Substitutions in a minibinder against a Flaviflexus ImmA/IrrE metallo-endopeptidase

A tryptophan on a β-strand marks this site, with leucines, valines and proline-bearing loops nearby. The target is an ImmA/IrrE family metallo-endopeptidase from Flaviflexus, possibly a single domain of it, and the binder is a 63-residue miniprotein. Every structure and outcome here is computed, and none is measured.

Target: MTESDLIAALEDAGVHVVFLPYPKPGSYWHAHQLIVIDARLSSRWQRCTLAHEAVHAWYGHEGPCAPETEAWVDERAAGLLVTEQAYARAEWLHGPDVHAIADELDVTPWVIEAFQRTLRRVA

Starting binder: MKMSKEEFFRRAKDIARRFNEADPDDDEKLEKISEDALSLFRELFGEDFDFHNMRWDEAYDQQ

Predicted starting complex, target first:
């Protein structure tokens, strides 16, 4: 999904997104139905961070989550950003090189790591 | 007495515009914009808001 598609889907669900200078990459504030993304991040990091926060918003998470929940959120976010077809082609071209695949697919390395975990879990 | 959602978004929109228009090399202006954003968040969320929902150090180390 594009960043604009994510923002539109969130707004339709009543969750607002703002891009402002912020002391961390992003947050979802359940009480305010608000996602904040740090405006100083690169476009790639903003889109991937937005996908992460969008998953928190769609599942109604409040406050800090356990590490297992954060890993699950990353996996769901990766599914929003990466298709199996695009991943398979990138892996065919580069091997299972996380950084090369991430650059090919215009996502952060953590997205590819999370996507790879979903493939191992199912297989 | 807390700030309304409408007032928050009005101020957020103004800060975002100022950030997008600022010269990226104008450190003094960018610092002032960041201070205004922090003040806005403190007014809405309170001084003790939680930052633990994201991979903090990795985000900035990979830019």
């Amino acid at each position: 999904m594009t960043e604009s598609d994510l923002i539109a889907a969130l707004e339709d669900a009543g969750v607002h997104v703002v891009f402002l200078p912020y002391p961390k990459p992003g947050s979802y504030w359940h009480a305010h139905q608000l996602i904040v993304i740090d405006a100083r991040l690169s476009s790639r990091w903003q889109r991937c961070t937005l996908a992460h926060e969008a998953v928190h918003a769609w599942y109604g998470h409040e406050g800090p989550c356990a590490p297992e929940t954060e890993a699950w959120v990353d996996e769901r976010a990766a599914g929003l950003l990466v298709t199996e077809q695009a991943y398979a082609r990138a892996e065919w071209l580069h091997g299972p090189d996380v950084h090369a695949i991430a650059d090919e697919l215009d996502v952060t390395p953590w997205v590819i790591e999370a996507f790879q975990r979903t493939l191992r879990r199912v297989a | 007495m807390k700030m309304s959602k409408e007032e928050f978004f009005r101020r957020a929109k103004d800060i975002a515009r100022r950030f997008n228009e600022a010269d990226p090399d104008d450190d003094e202006k960018l610092e002032k914009i960041s201070e205004d954003a922090l003040s806005l968040f403190r007014e809405l969320f309170g001084e003790d808001f939680d930052f633990h929902n994201m991979r903090w150090d990795e985000a900035y180390d990979q830019q």

The binder meets the target with two helices and a trailing loop. Substitutions always refer to the binder. Each mutant is built on and compared with the reference, the best design so far, which at first is the starting binder.

1. The F19W, F45W, D50I mutant's predicted affinity for the target decreases. In the reference, binder Phe19 in helix 1 rests against target Pro21, Ala39 and Arg40, and binder Phe45 in helix 2 against target Trp29, His32 and Leu34. The binder's loop residue Asp50 only grazes target Lys24. The mutant cannot be placed reliably, so crowding by the larger indole rings is only a possibility.

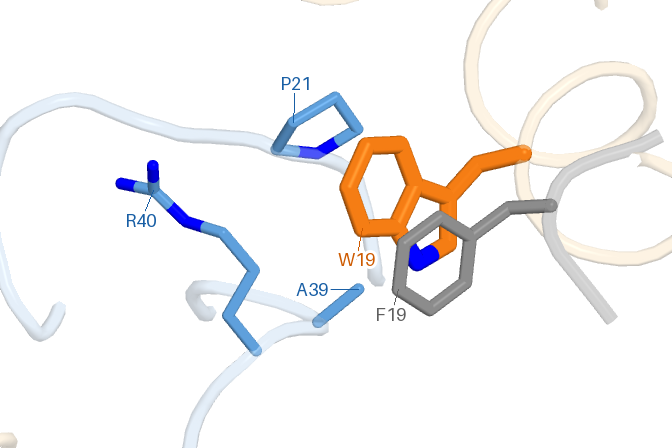
F19W beside target Pro21, Ala39 and Arg40, with the old side chain gray, the new one orange and target residues blue. Dashes in these pictures mark polar contacts in a single prediction; only those that persist from model to model count as bonds in the text.

2. K5A, A12I and F41E together are predicted to reduce affinity sharply. In helix 1, binder Lys5 lies against target His32 and binder Ala12 brushes target Val18 and Leu20. Binder Phe41, in helix 2, covers target Leu20, Tyr22 and Val36. No dependable complex emerges. A carboxylate on that nonpolar patch is a likely cost, though it is not tested alone.

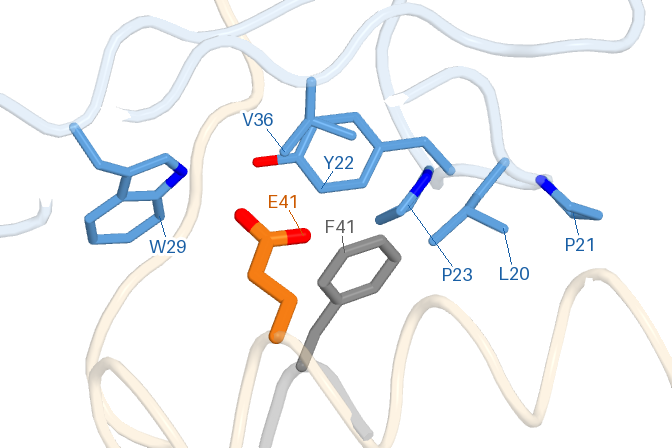
F41E overlaid on the reference pose, near target Leu20, Tyr22 and Val36.

3. The F9E, F45R mutant is modelled as a far worse binder than the reference. Binder Phe9, in helix 1, contacts target His16, Val18 and Leu34, sharing that leucine with binder Phe45. Both rings give way to charges, which are costly to bury against hydrocarbon. That may be why the binder finds no settled position.

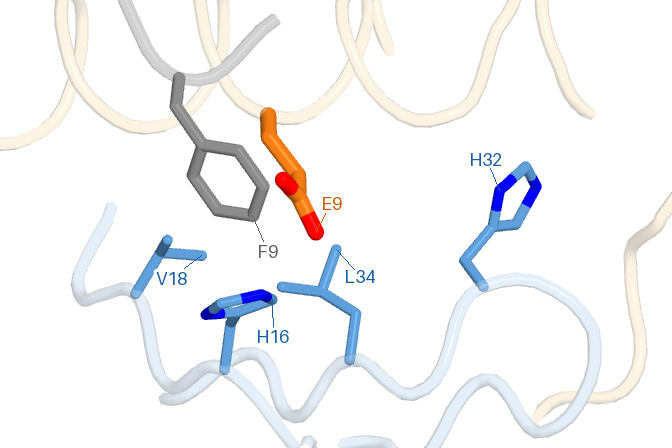
F9E with target His16, Val18, His32 and Leu34.

4. Computed binding after A12Y, I33M and L40Y moves downward. All three binder positions are marginal contacts: Ala12 with target Val18 and Leu20, and, in helix 2, Ile33 with target Pro21 and Leu40 with target Leu20. The mutant's placement is uncertain. Light contact need not mean spare room, and the tyrosines may disturb the interface or the packing between helices.

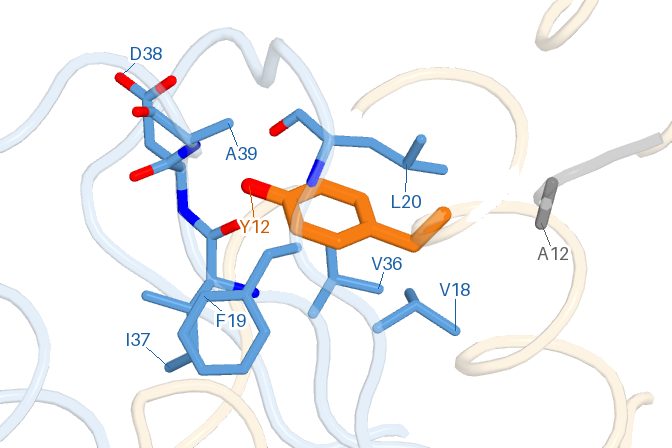
A12Y overlaid on the reference pose, near target Val18, Leu20 and Val36.

5. With K5E, L44Y and D50N, predicted affinity falls steeply. Binder Lys5 and Leu44, the latter in helix 2, both lean on target His32, while binder Asp50 skims target Lys24. The mutant reverses one charge, removes another and adds an aromatic ring. With no trustworthy structure, the loss cannot be assigned among them.

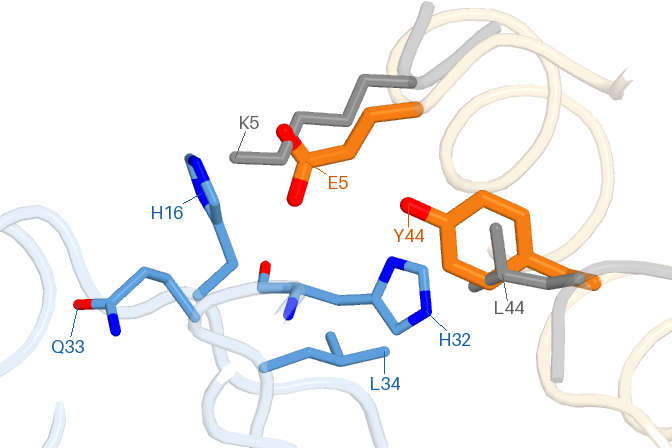
K5E and L44Y overlaid on the reference pose, near target His16, His32 and Leu34.

6. F19M with F41H is expected to weaken binding greatly. A flexible chain replaces the binder ring at target Pro21, Ala39 and Arg40, and a smaller, polar ring replaces the one over target Leu20, Tyr22 and Val36. The binding mode is unresolved. Each helix plausibly loses a broad nonpolar contact.

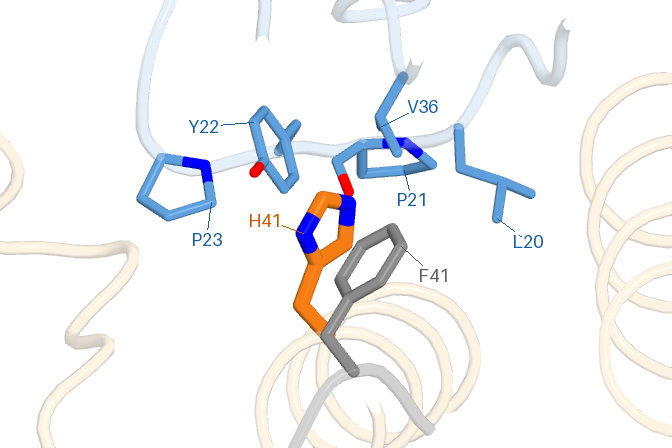
F41H overlaid on the reference pose, near target Leu20, Tyr22 and Val36.

7. The I33M, L44M mutant is predicted to be a much poorer binder than the reference. Binder Ile33 has only a glancing contact with target Pro21, and binder Leu44 sits against target His32. Methionine keeps both positions hydrophobic, yet no reliable pose results. The contacts do not explain so large a loss.

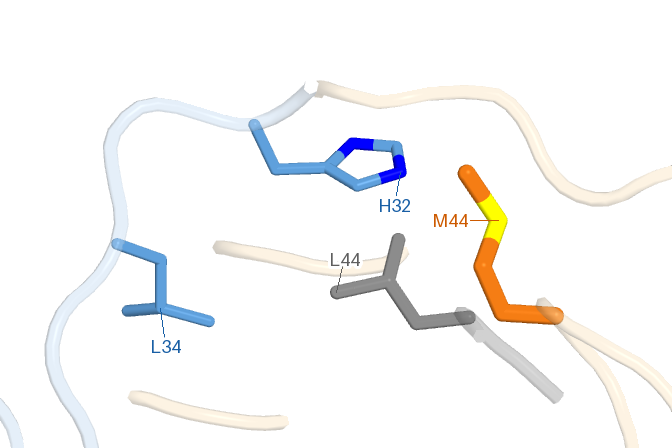
L44M with target His32 and Leu34.

8. After A37F, F45Y and A59L, modelled binding drops a long way. Binder Ala37, in helix 2, touches target Pro21, and binder Ala59, in the loop, touches target Pro25 and Trp45. Both gain bulk, while binder Phe45 gains a hydroxyl near target Trp29, His32 and Leu34. Overcrowding is conceivable, but the complex is too uncertain to show it.

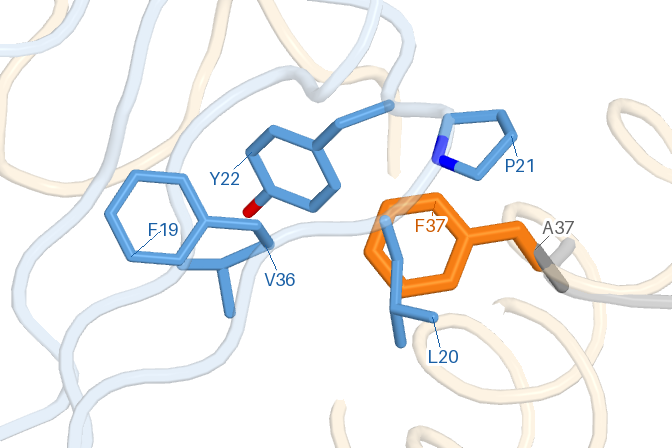
A37F overlaid on the reference pose, near target Leu20, Pro21 and Tyr22.

9. The F45H, D50N mutant's computed affinity decreases greatly. Histidine offers target Trp29 and Leu34 less nonpolar surface than binder Phe45 does, and asparagine removes the binder's charge near target Lys24. No convincing arrangement is found. D50N also occurs in mutant 5, so the ring change cannot be singled out.

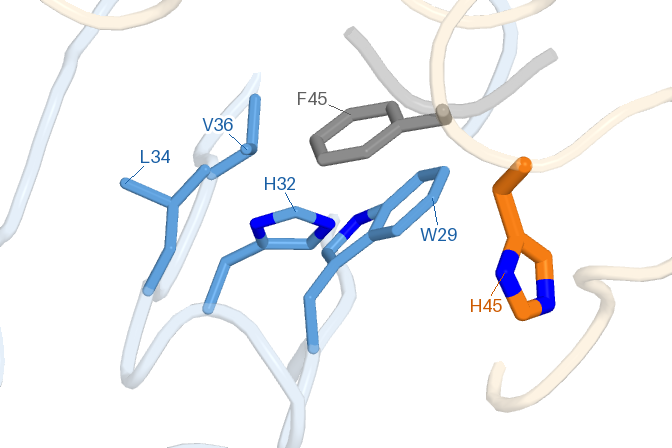
F45H with target Trp29, His32, Leu34 and Val36.

10. L40M and F45I, compared with the reference, are predicted to reduce affinity. Binder Leu40 just reaches target Leu20. Isoleucine keeps binder position 45 hydrophobic but lacks the flat face that phenylalanine presents to target Trp29, His32 and Leu34. The pose is doubtful. Taken with the earlier replacements, this suggests that position 45 depends on shape as well as hydrophobicity.

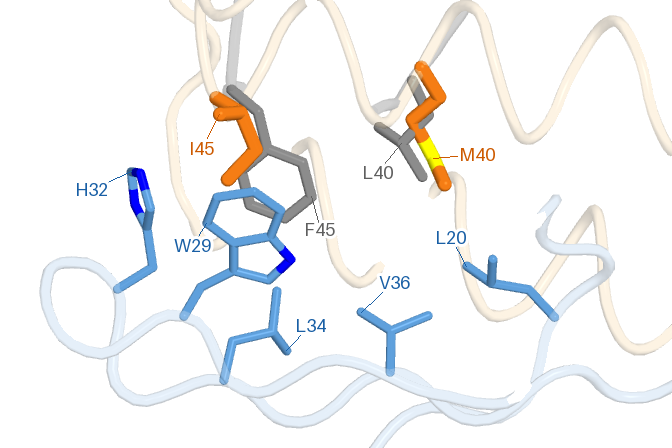
F45I and L40M with target Leu20, Trp29, His32 and Leu34.

11. The F19A, F49Y, M54L mutant is computed to be a far weaker binder. Alanine removes the binder ring facing target Pro21, Ala39 and Arg40. In the binder's loop, Phe49 contacts target Tyr22 and Trp29, and Met54 grazes target Lys24. The lost ring is the most drastic change, but without a credible complex its share is unknown.

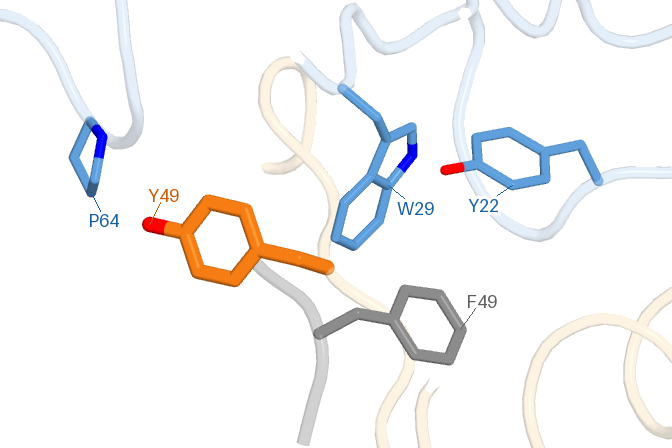
F49Y overlaid on the reference pose, near target Tyr22, Trp29 and Pro64.

12. Predicted binding after D48L and M54A moves upward. Binder position 48, in the loop, has no persistent target contact as either aspartate or leucine, and binder Ala54 gives up methionine's faint contact with target Lys24. Elsewhere, binder Leu38 in helix 2 now meets target Pro23. The benefit appears indirect, perhaps through a change in loop conformation. Both substitutions enter the reference.

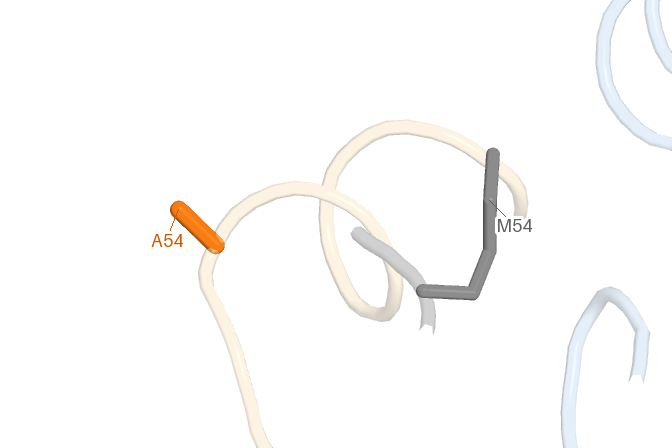
M54A with the previous binder overlaid on the new pose, where no target residue is near enough to draw.

13. With F8K, F9A and F19I, expected affinity decreases steeply. Helix 1 of the binder loses three rings at once: Phe8 from target Leu34, Phe9 from target His16, Val18 and Leu34, and Phe19 from target Pro21, Ala39 and Arg40. The replacements probably cover too little nonpolar surface, and the binder has no well-defined position.

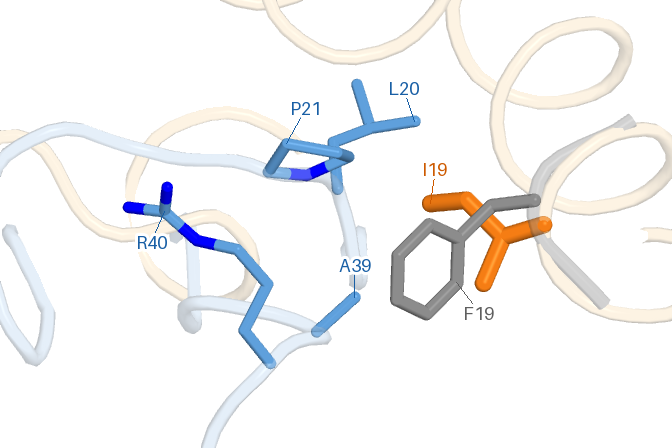
F19I overlaid on the reference pose, near target Pro21, Ala39 and Arg40.

14. F19R with F41D is predicted to cut affinity severely. On the reference geometry, binder Arg19 would bring a positive charge toward target Arg40, and binder Asp41 would face target Leu20, Tyr22 and Val36. Repulsion and a buried charge are reasonable suspects, although the mutant yields no firm structure in which to check them.

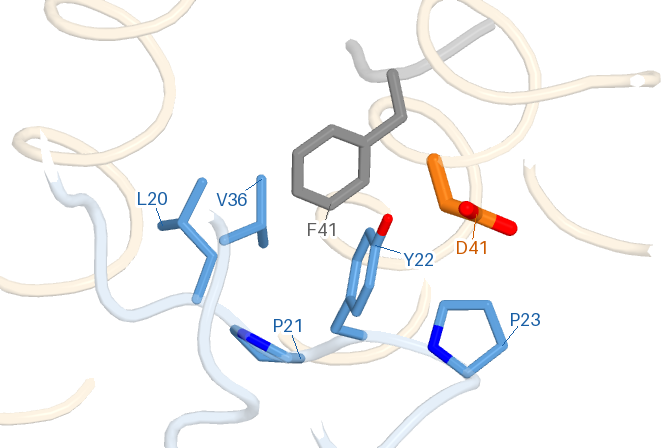
F41D overlaid on the reference pose, near target Leu20, Tyr22 and Val36.

15. The F8M, E58K, A59R mutant is modelled as a much worse binder than the reference. Binder Phe8 contacts target Leu34, and the binder's loop residues Glu58 and Ala59 both lie against target Trp45. The helix loses a ring as the loop gains two long, positive side chains. Either could matter, and the placement is too unsure to separate them.

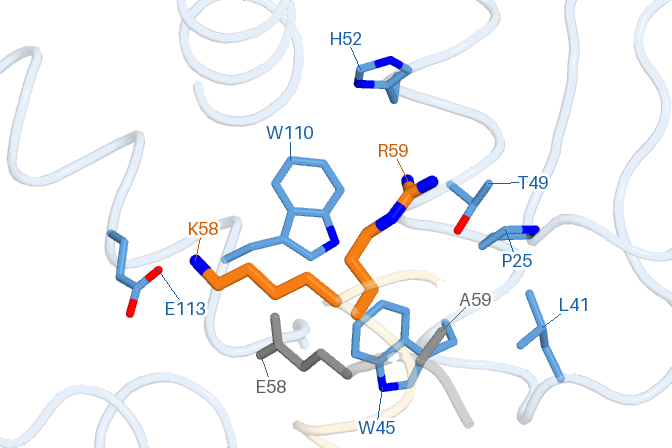
A59R and E58K overlaid on the reference pose, near target Pro25, Trp45 and Trp110.

16. Computed binding after L44Y and R55S rises. Binder Tyr44 keeps leucine's contact with target His32 and adds a hydrogen bond to it. In the loop, binder Arg55 loses its packing against target Trp45 and Trp110 and its salt bridge to target Asp74, and serine makes no lasting contact. The pose shifts, parting binder Ala59 from target Trp45 and binder Tyr60 from target Leu41 and its hydrogen-bond partner Asp38. The new bond may help, but L44Y also appears in the weaker mutant 5, so context seems to matter. The reference takes both substitutions.

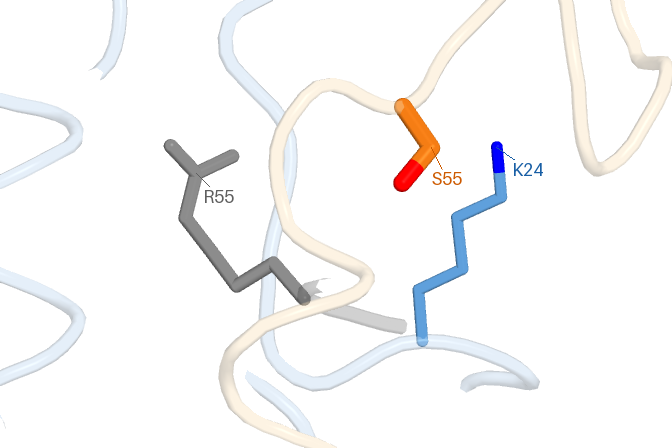
R55S with the previous binder overlaid on the new pose, near target Lys24.

17. The F51P, H52R, Y60D mutant's predicted affinity increases. All three lie in the binder's loop. Pro51 settles against target Pro23, where phenylalanine had no stable partner. Binder Arg52 drops histidine's light contacts with target Lys24 and Pro64, while binder Asp60 brushes those residues and gives up tyrosine's contact with target Pro25. The pose shifts again. Proline may stiffen the loop as well as add nonpolar contact, though its effect is not isolated. All three are carried forward.

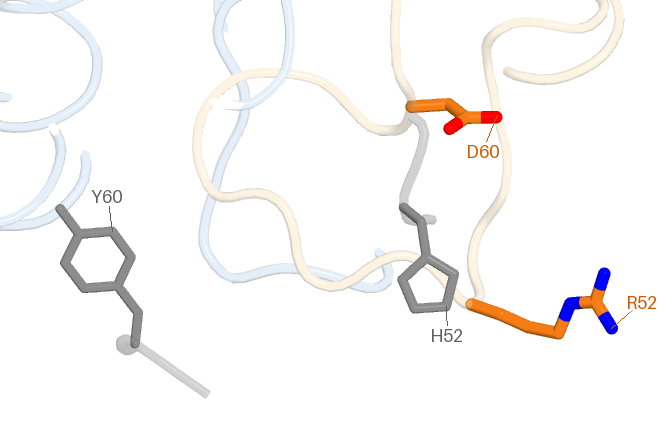
Y60D and H52R with the previous binder overlaid on the new pose, where no target residue is near enough to draw.

18. F9H with F41L is predicted to lower affinity sharply. Binder His9 keeps target His16 but loses Val18 and Leu34, and binder Leu41 keeps target Leu20 and Tyr22 but loses Val36. Binder Leu38 leaves target Pro23, and binder Tyr44 loses its hydrogen bond to target His32. New contacts of binder Ala12 with target Leu20 and binder Trp56 with target Trp29 evidently do not compensate. The smaller side chains appear to cover the target's strands less well.

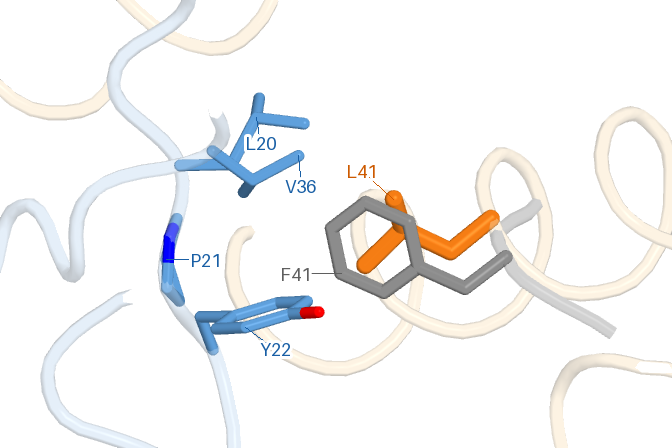
F41L with target Leu20, Pro21, Tyr22 and Val36.

The best design is mutant 17, carrying L44Y, D48L, F51P, H52R, M54A, R55S and Y60D. Its modelled interface is confident, and it is predicted to bind far better than the start.

Final binder: MKMSKEEFFRRAKDIARRFNEADPDDDEKLEKISEDALSLFREYFGELFDPRNASWDEADDQQ

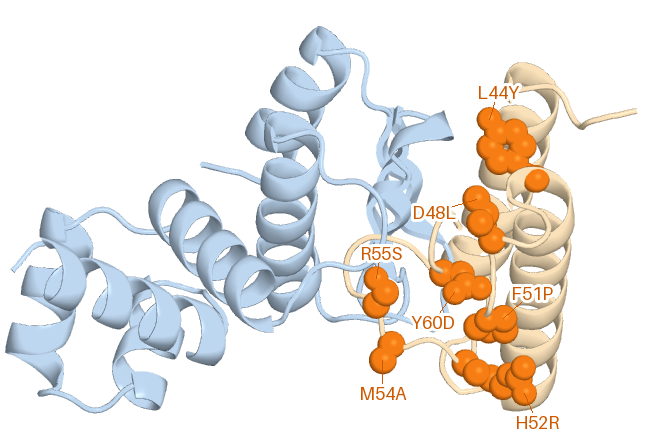
The final complex, with the target pale blue, the binder pale orange and side chains that differ from the start as orange spheres.

For this target, the predictions favor a set of phenylalanines over the nonpolar strands and adjoining loops. Binder Phe8 and Phe9 share target Leu34, with Phe9 also reaching target His16 and Val18. Binder Phe19 meets target Pro21, Ala39 and Arg40, binder Phe41 covers target Leu20, Tyr22 and Val36, and binder Phe45 meets target Trp29, His32 and Leu34. Every mutant that replaces one of these fares worse, although none changes a single position alone.

Around them, the favored design has a small binder Ala37 at target Pro21 and a binder Tyr44 that can hydrogen-bond to target His32. Hydrophobic binder side chains also line target Pro23 (Leu38, Phe49 and Pro51) and target Trp29 (Leu48 and Phe49). In the final model, the backbone of binder Ser55 hydrogen-bonds to target Lys24, and binder Trp56 contacts target Pro25 and His52. Binder Asp57 lies close to target Glu70, a like-charge pairing that remains untested.

The predictions argue against putting charged, polar, smaller or bulkier side chains in place of the helical phenylalanines, and offer no support for enlarging binder Ala12 or Ala37. They leave the most freedom in the trailing loop, where every improved mutant has a substitution and even a salt bridge can be given up.